Nanobody substitutions against an archaeal nucleotidyltransferase domain protein

The nanobody covered a patch of helices, strands and connecting loops on its target, a nucleotidyltransferase domain protein from Archaea. Leucine, isoleucine and phenylalanine side chains lay there among lysines and small polar residues.

Target sequence: MSFNLNKELELIKKIKGFEHVRFIFLYGSTATGSAMKDSDIDIGIYYEGPENEASKFRLKVLIELASDKYDVKIFQQLPLYIKKEVIKGKLIYSNDLSFVNEVALDTIKDFNYFKKYYYDYIGLEMIT

Starting nanobody (VHH): EVQLVESGGGLVQAGGSLRLSCVASGITDDDNVLAWYRQPPGNERDWVATIHGEETEYADSVKGRFTVSRDNAKNTLYLQMNSLEPEDTATYYCWDLQSQIWGQGTLVTVSS

Backbone model:
Amino acid sequence: MSFNLNKELELIKKIKGFEHVRFIFLYGSTATGSAMKDSDIDIGIYYEGPENEASKFRLKVLIELASDKYDVKIFQQLPLYIKKEVIKGKLIYSNDLSFVNEVALDTIKDFNYFKKYYYDYIGLEMIT
Amino acid sequence: EVQLVESGGGLVQAGGSLRLSCVASGITDDDNVLAWYRQPPGNERDWVATIHGEETEYADSVKGRFTVSRDNAKNTLYLQMNSLEPEDTATYYCWDLQSQIWGQGTLVTVSS
């Protein structure tokens, strides 16, 4: 039984600035169906625009949802390893599927470069 | 768990048609983001088409000629390719966004 955010998405769509939202993912334990009843609902939003405008939009979403069970993040502001976890979640909104694919593959590519670099660094130290 | 197996590739004359299949074991939700990519010989892998639920999107180079679809009961992704051109020659891959798994690819060769 899949969880969805239909009610929440309709509220988010009414917020001024929503026209800059490229996609929204539900991620974390709620997206995988393993959530406990007191688990947060993790929402990742890709907001196309300046960082400060994205942060303002995030706050508007939290205000509109009016509940502390929602954890809302701006995708572009997340650490790389969290971005990789977000794209494993459930896509609940997009305005362009090709953009979702592009961002997902770029994220995976960046993560793989980071992981390779880190393993090379650890391997050099472990050898000595 | 997730495995993607492409089939249906082969040699076809320009102007012909071909249907590719991708059997996706381990995908139980009908809202996964599934895509087709292709890698022409000696080139990078290029996006072809994506499907999410009933929503589809296509690369400009294939719009009107290719159709992506899925049959959730069979866990199968399809790519119907019509009016094939030699430039469509590539290894075609299916991809599942959520699992981040690629298939092994199926070769399509379009001769002039």

Residues were numbered sequentially along each chain, not by an antibody scheme. All structures were computed, and every binding outcome was a prediction from the modelled interface, not a measurement.

1. The first design made E55→G in the binder's CDR2, where the glutamate had only grazed target S94 and L97. Predicted binding was greatly reduced, and the starting design was kept. No reliable pose emerged. Such faint contacts did not explain the loss, though glycine may have made the loop too flexible.

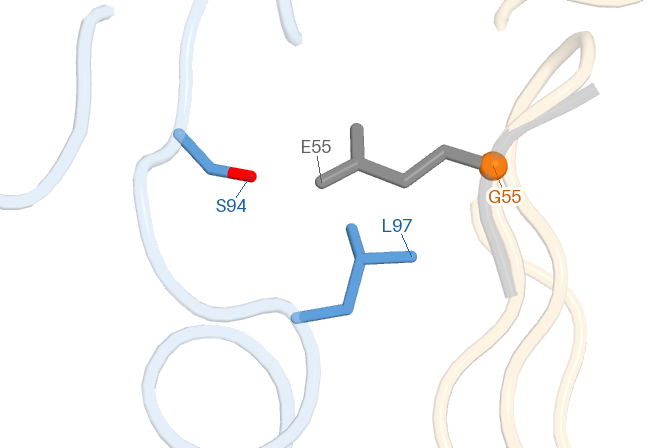
E55→G laid onto the earlier pose near target S94 and L97, with the old side chain gray, the new residue orange and target residues blue. The close-ups each come from a single predicted structure, whose polar contacts are dashed; some don't hold up in repeat predictions, and the text doesn't count them.

2. V33→K in CDR1 was paired with E57→D in CDR2. V33 had packed against target L91, and E57 against target L97, near the like charge of target D96. The result was a large predicted loss. The binder could not be placed reliably, perhaps because lysine brought charge onto a nonpolar patch, though the shorter aspartate could also have contributed.

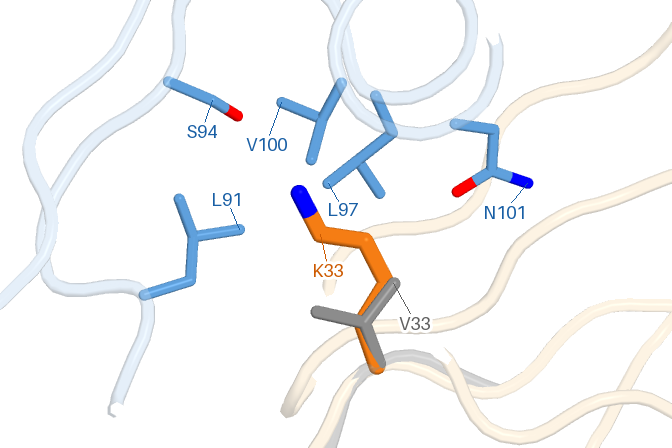
V33→K laid onto the earlier pose, with target L91, S94, L97, V100 and N101.

3. This design combined E55→R with Q100→L in CDR3. E55 had brushed target S94 and L97, while Q100 had hydrogen-bonded to target K84 and rested against K84, K88 and I108. Predicted binding improved, and both substitutions were carried forward. R55 hydrogen-bonded to target S94 and the backbone of S94 and N95, and packed against target L97. L100 kept contact with target K88 and I108. Arginine's reach, leucine's nonpolar surface or both could have helped.

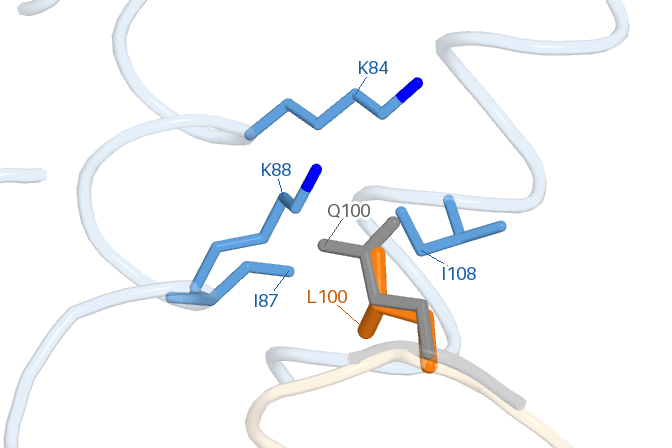
Q100→L with target K84, I87, K88 and I108.

4. T50→I replaced a CDR2 threonine that had touched target L97 and hydrogen-bonded to target N101. It gave a predicted gain and became part of the best design so far. I50 lost the hydrogen bond but lay against target L97 and S98, suggesting that nonpolar packing was worth more here.

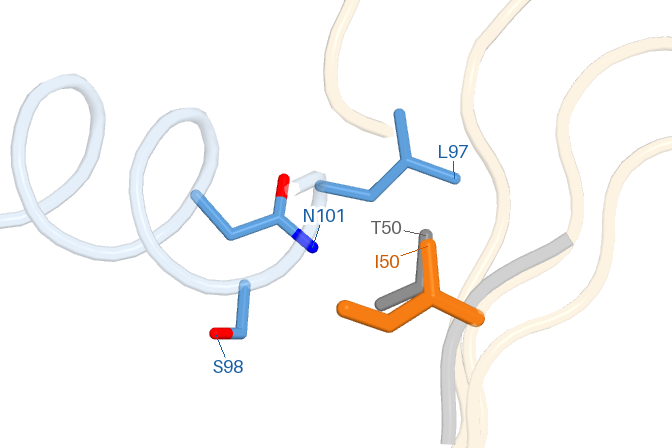
T50→I with target L97, S98 and N101.

5. I50→T was combined with L97→F in the binder's CDR3. I50 had contacted target L97 and S98, and binder L97 had leaned on target F25. The pair was predicted to weaken binding greatly. No dependable pose was found. The reversion undid an earlier gain, and phenylalanine may also have been too bulky.

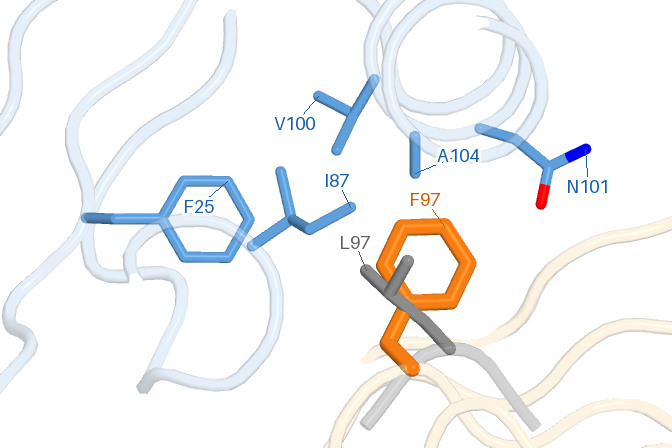
Binder L97→F with target F25, I87, V100, N101 and A104.

6. R55→N came with Q98→Y in CDR3. R55 had hydrogen-bonded to target S94 and packed against target L97, whereas Q98 had skimmed target K88 and G89. Predicted binding fell sharply. N55 hardly reached target L97, and Y98 remained as loosely engaged as the glutamine. Lost contact at position 55 was a plausible cause, but neither substitution was tested alone.

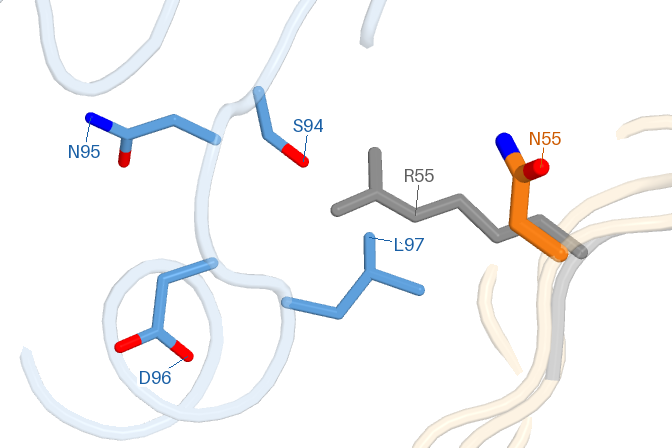
R55→N with target S94, N95, D96 and L97.

7. I50→T and R55→L changed two CDR2 residues that had rested on target L97, with I50 also touching target S98 and R55 bonding to target S94. A large predicted loss followed. T50 regained its hydrogen bond to target N101 but left S98, and L55 only grazed target L97. Poorer packing along this stretch probably contributed.

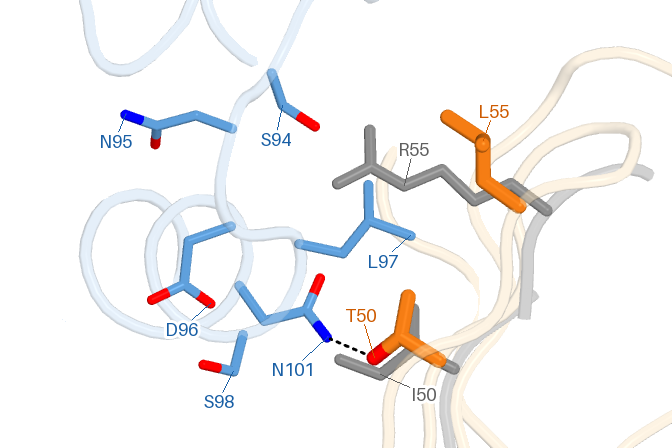
I50→T and R55→L with target S94 through S98 and N101.

8. D29→T in CDR1 accompanied I50→V. D29 had made no steady target contact, while I50 had covered target L97 and S98. Predicted binding was essentially unchanged, so D29 and I50 stayed. T29 made no steady contact either, V50 kept target L97, and CDR3 gained contacts with target I87, G89 and A104. Valine seemed an adequate nonpolar replacement, unless the two substitutions offset each other.

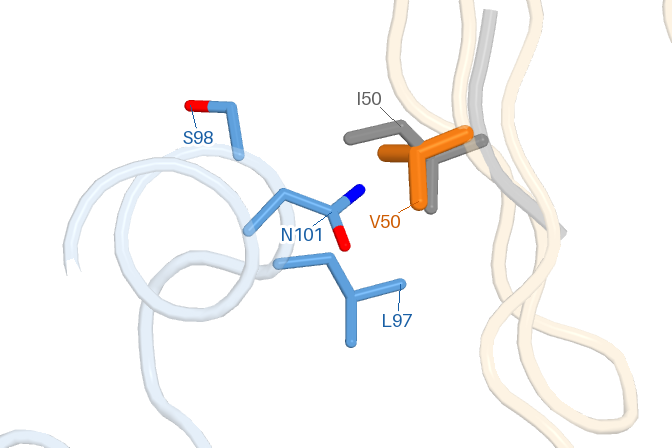
I50→V with target L97, S98 and N101.

9. R55→T replaced the arginine that had bonded to target S94 and lain against target L97. Predicted binding held about level, and R55 was retained. T55 lost the hydrogen bonds but preserved the packing. This suggested that contact with target L97, which asparagine and leucine had largely lost, mattered more than those bonds or the positive charge.

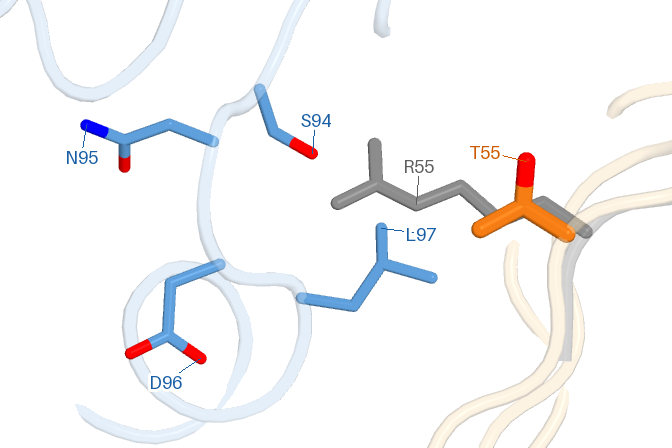
R55→T with target S94, N95, D96 and L97.

10. I50→W put tryptophan where isoleucine had met target L97 and S98. It was predicted to weaken binding severely. The complex had no trustworthy pose, probably because the indole ring was too large for a space that accepted isoleucine or valine.

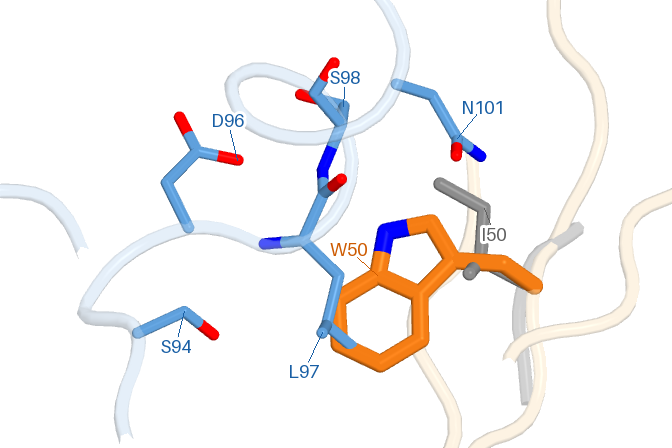
I50→W laid onto the earlier pose, with target S94, D96, L97, S98 and N101.

11. Binder L97→A shortened the CDR3 side chain that had packed against target F25. Predicted binding was reduced. A97 only brushed target I87, N101 and A104, although binder L100 gained contact with I87. Alanine was probably too short to fill the nonpolar space beside target F25.

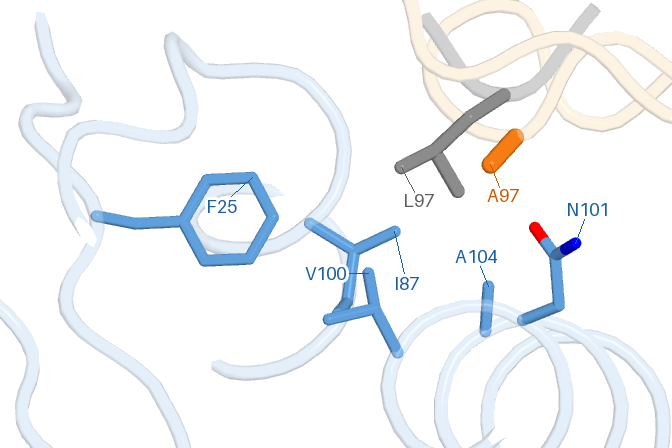
Binder L97→A with target F25, I87, V100, N101 and A104.

12. W95→L replaced a CDR3 tryptophan that had hydrogen-bonded to target N101 and touched target L105. This brought a predicted loss. L95 still met L105 but could not form the bond, and binder L97 traded target F25 for N101 and A104. The indole apparently supplied both a hydrogen-bond donor and bulk that positioned its neighbours.

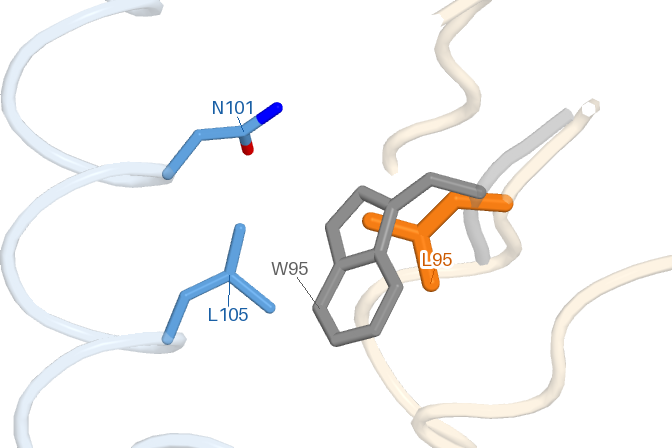
W95→L with target N101 and L105.

13. H52→F changed the CDR2 histidine that had sat against target L91 and L97. Predicted binding was far weaker. No reliable placement was obtained, so contacts could not show why. Histidine's smaller ring or its polar nitrogens may have been needed, as it had hydrogen-bonded to the target L91 backbone in the starting design.

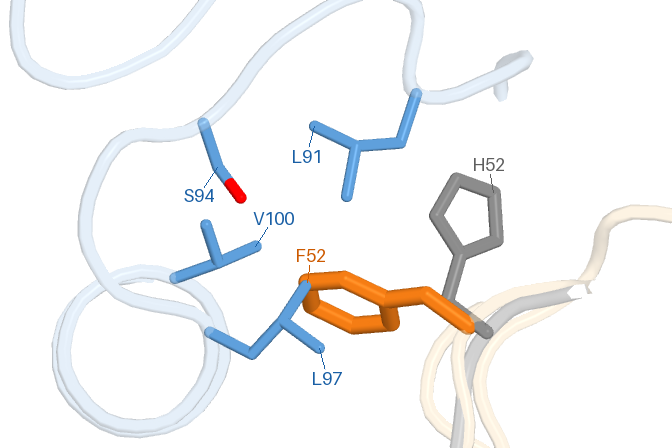
H52→F laid onto the earlier pose, with target L91, S94, L97 and V100.

14. L100→I moved the branch point of a CDR3 side chain that had contacted target K88 and I108. It was predicted to strengthen binding, and this became the best design so far. I100 also reached target K84. Nearby, binder W95 gained packing with target I108, binder L97 with target A104, and binder Q98 with target K88. The β-branched shape may have seated the whole loop more closely.

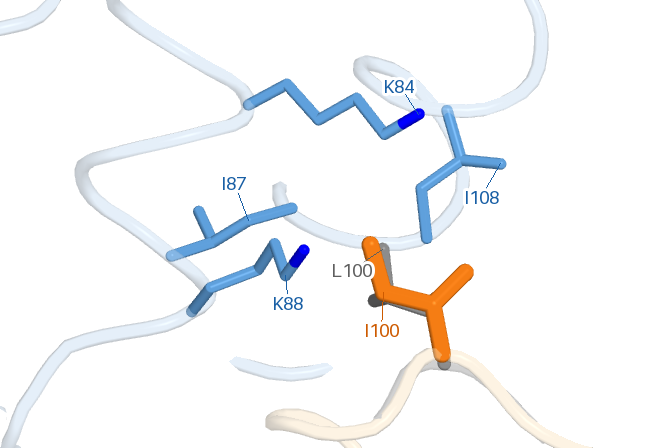
L100→I with target K84, I87, K88 and I108.

15. H52→N was paired with binder L97→K. H52 had touched target L91 and L97, and the binder's leucine had met target F25, N101 and A104. The predicted loss was large. No dependable pose remained. Burying a lysine charge was probably costly, and losing the histidine ring may have added to it.

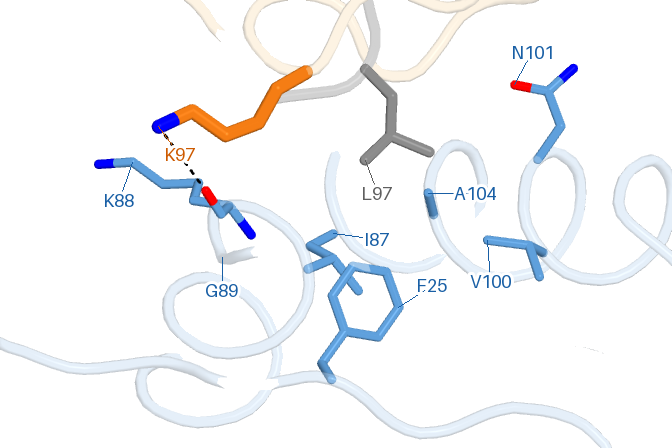
Binder L97→K with target residues including F25, I87, N101 and A104.

16. Q98→V and I100→Q were made together in CDR3. Q98 had packed against target K88 and bonded to the target G89 backbone, while I100 had contacted target K84, K88 and I108. Predicted binding dropped steeply. V98 scarcely touched the target, Q100 missed K84, and binder W95 lost its bond to target N101. Lost hydrogen bonds and looser packing may both have mattered.

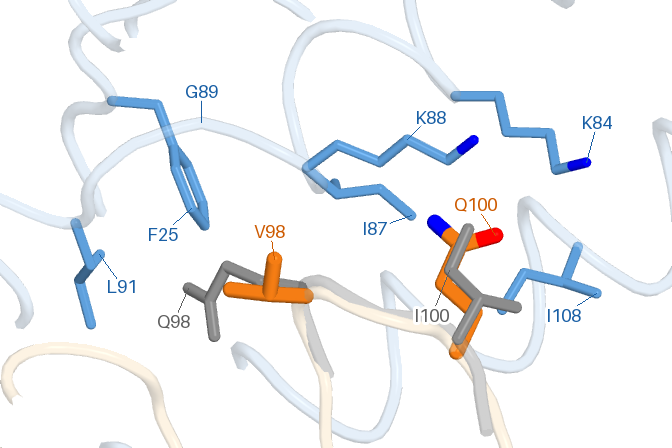
Q98→V and I100→Q with target residues including K84, K88, G89 and I108.

17. V33→L lengthened the CDR1 side chain that had rested on target L91. Predicted binding was reduced, and valine stayed. L33 met target V100 instead, while CDR3 lost packing from L97 to target A104 and from Q98 to target K88. The extra length probably shifted a close fit.

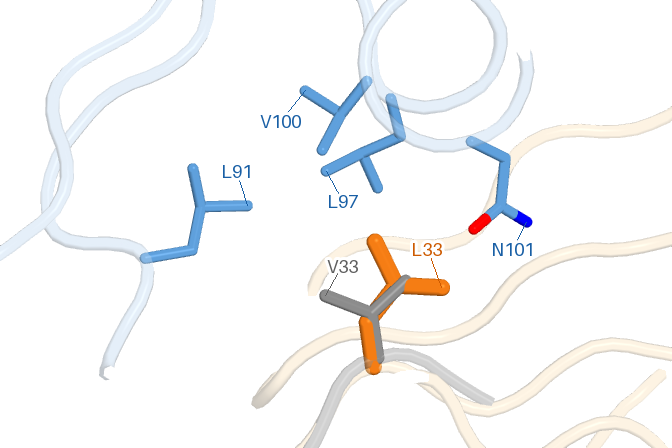
V33→L with target L91, L97, V100 and N101.

The best overall was design 14, which carried T50→I, E55→R and Q100→I relative to the start. Its predicted binding was greatly improved, and its interface was modelled with confidence.

Final nanobody: EVQLVESGGGLVQAGGSLRLSCVASGITDDDNVLAWYRQPPGNERDWVAIIHGERTEYADSVKGRFTVSRDNAKNTLYLQMNSLEPEDTATYYCWDLQSIIWGQGTLVTVSS

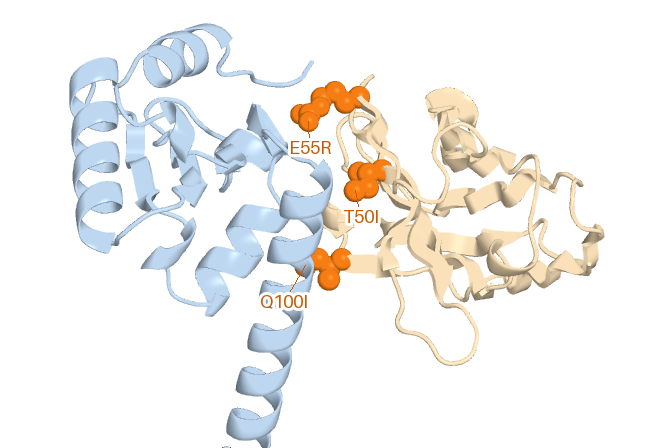
The final complex, with the target pale blue, the binder pale orange and side chains that differ from the start as orange spheres.

The predictions favored closely fitting, medium-sized nonpolar side chains at several binder positions. Around target L91 and L97, they favored valine at 33 and isoleucine, or probably valine, at 50. Beside these they favored histidine at 52 and a residue at 55 that packed against target L97, either arginine or threonine. In CDR3, they favored leucine at 97 against target F25, and isoleucine at 100 against target I108, K84 and K88, presumably using the lysines' hydrocarbon stems. Binder W95 and Q98 added hydrogen bonds to target N101 and the G89 backbone, while framework Y37 and W102 covered target L105 and framework W47 met target S98.

The predictions disfavored extra bulk at 33, 50 and 52, glycine at 55, and smaller side chains at 95 and 97. Lysine at 33 or 97 also looked best avoided, although it was tried only alongside other substitutions.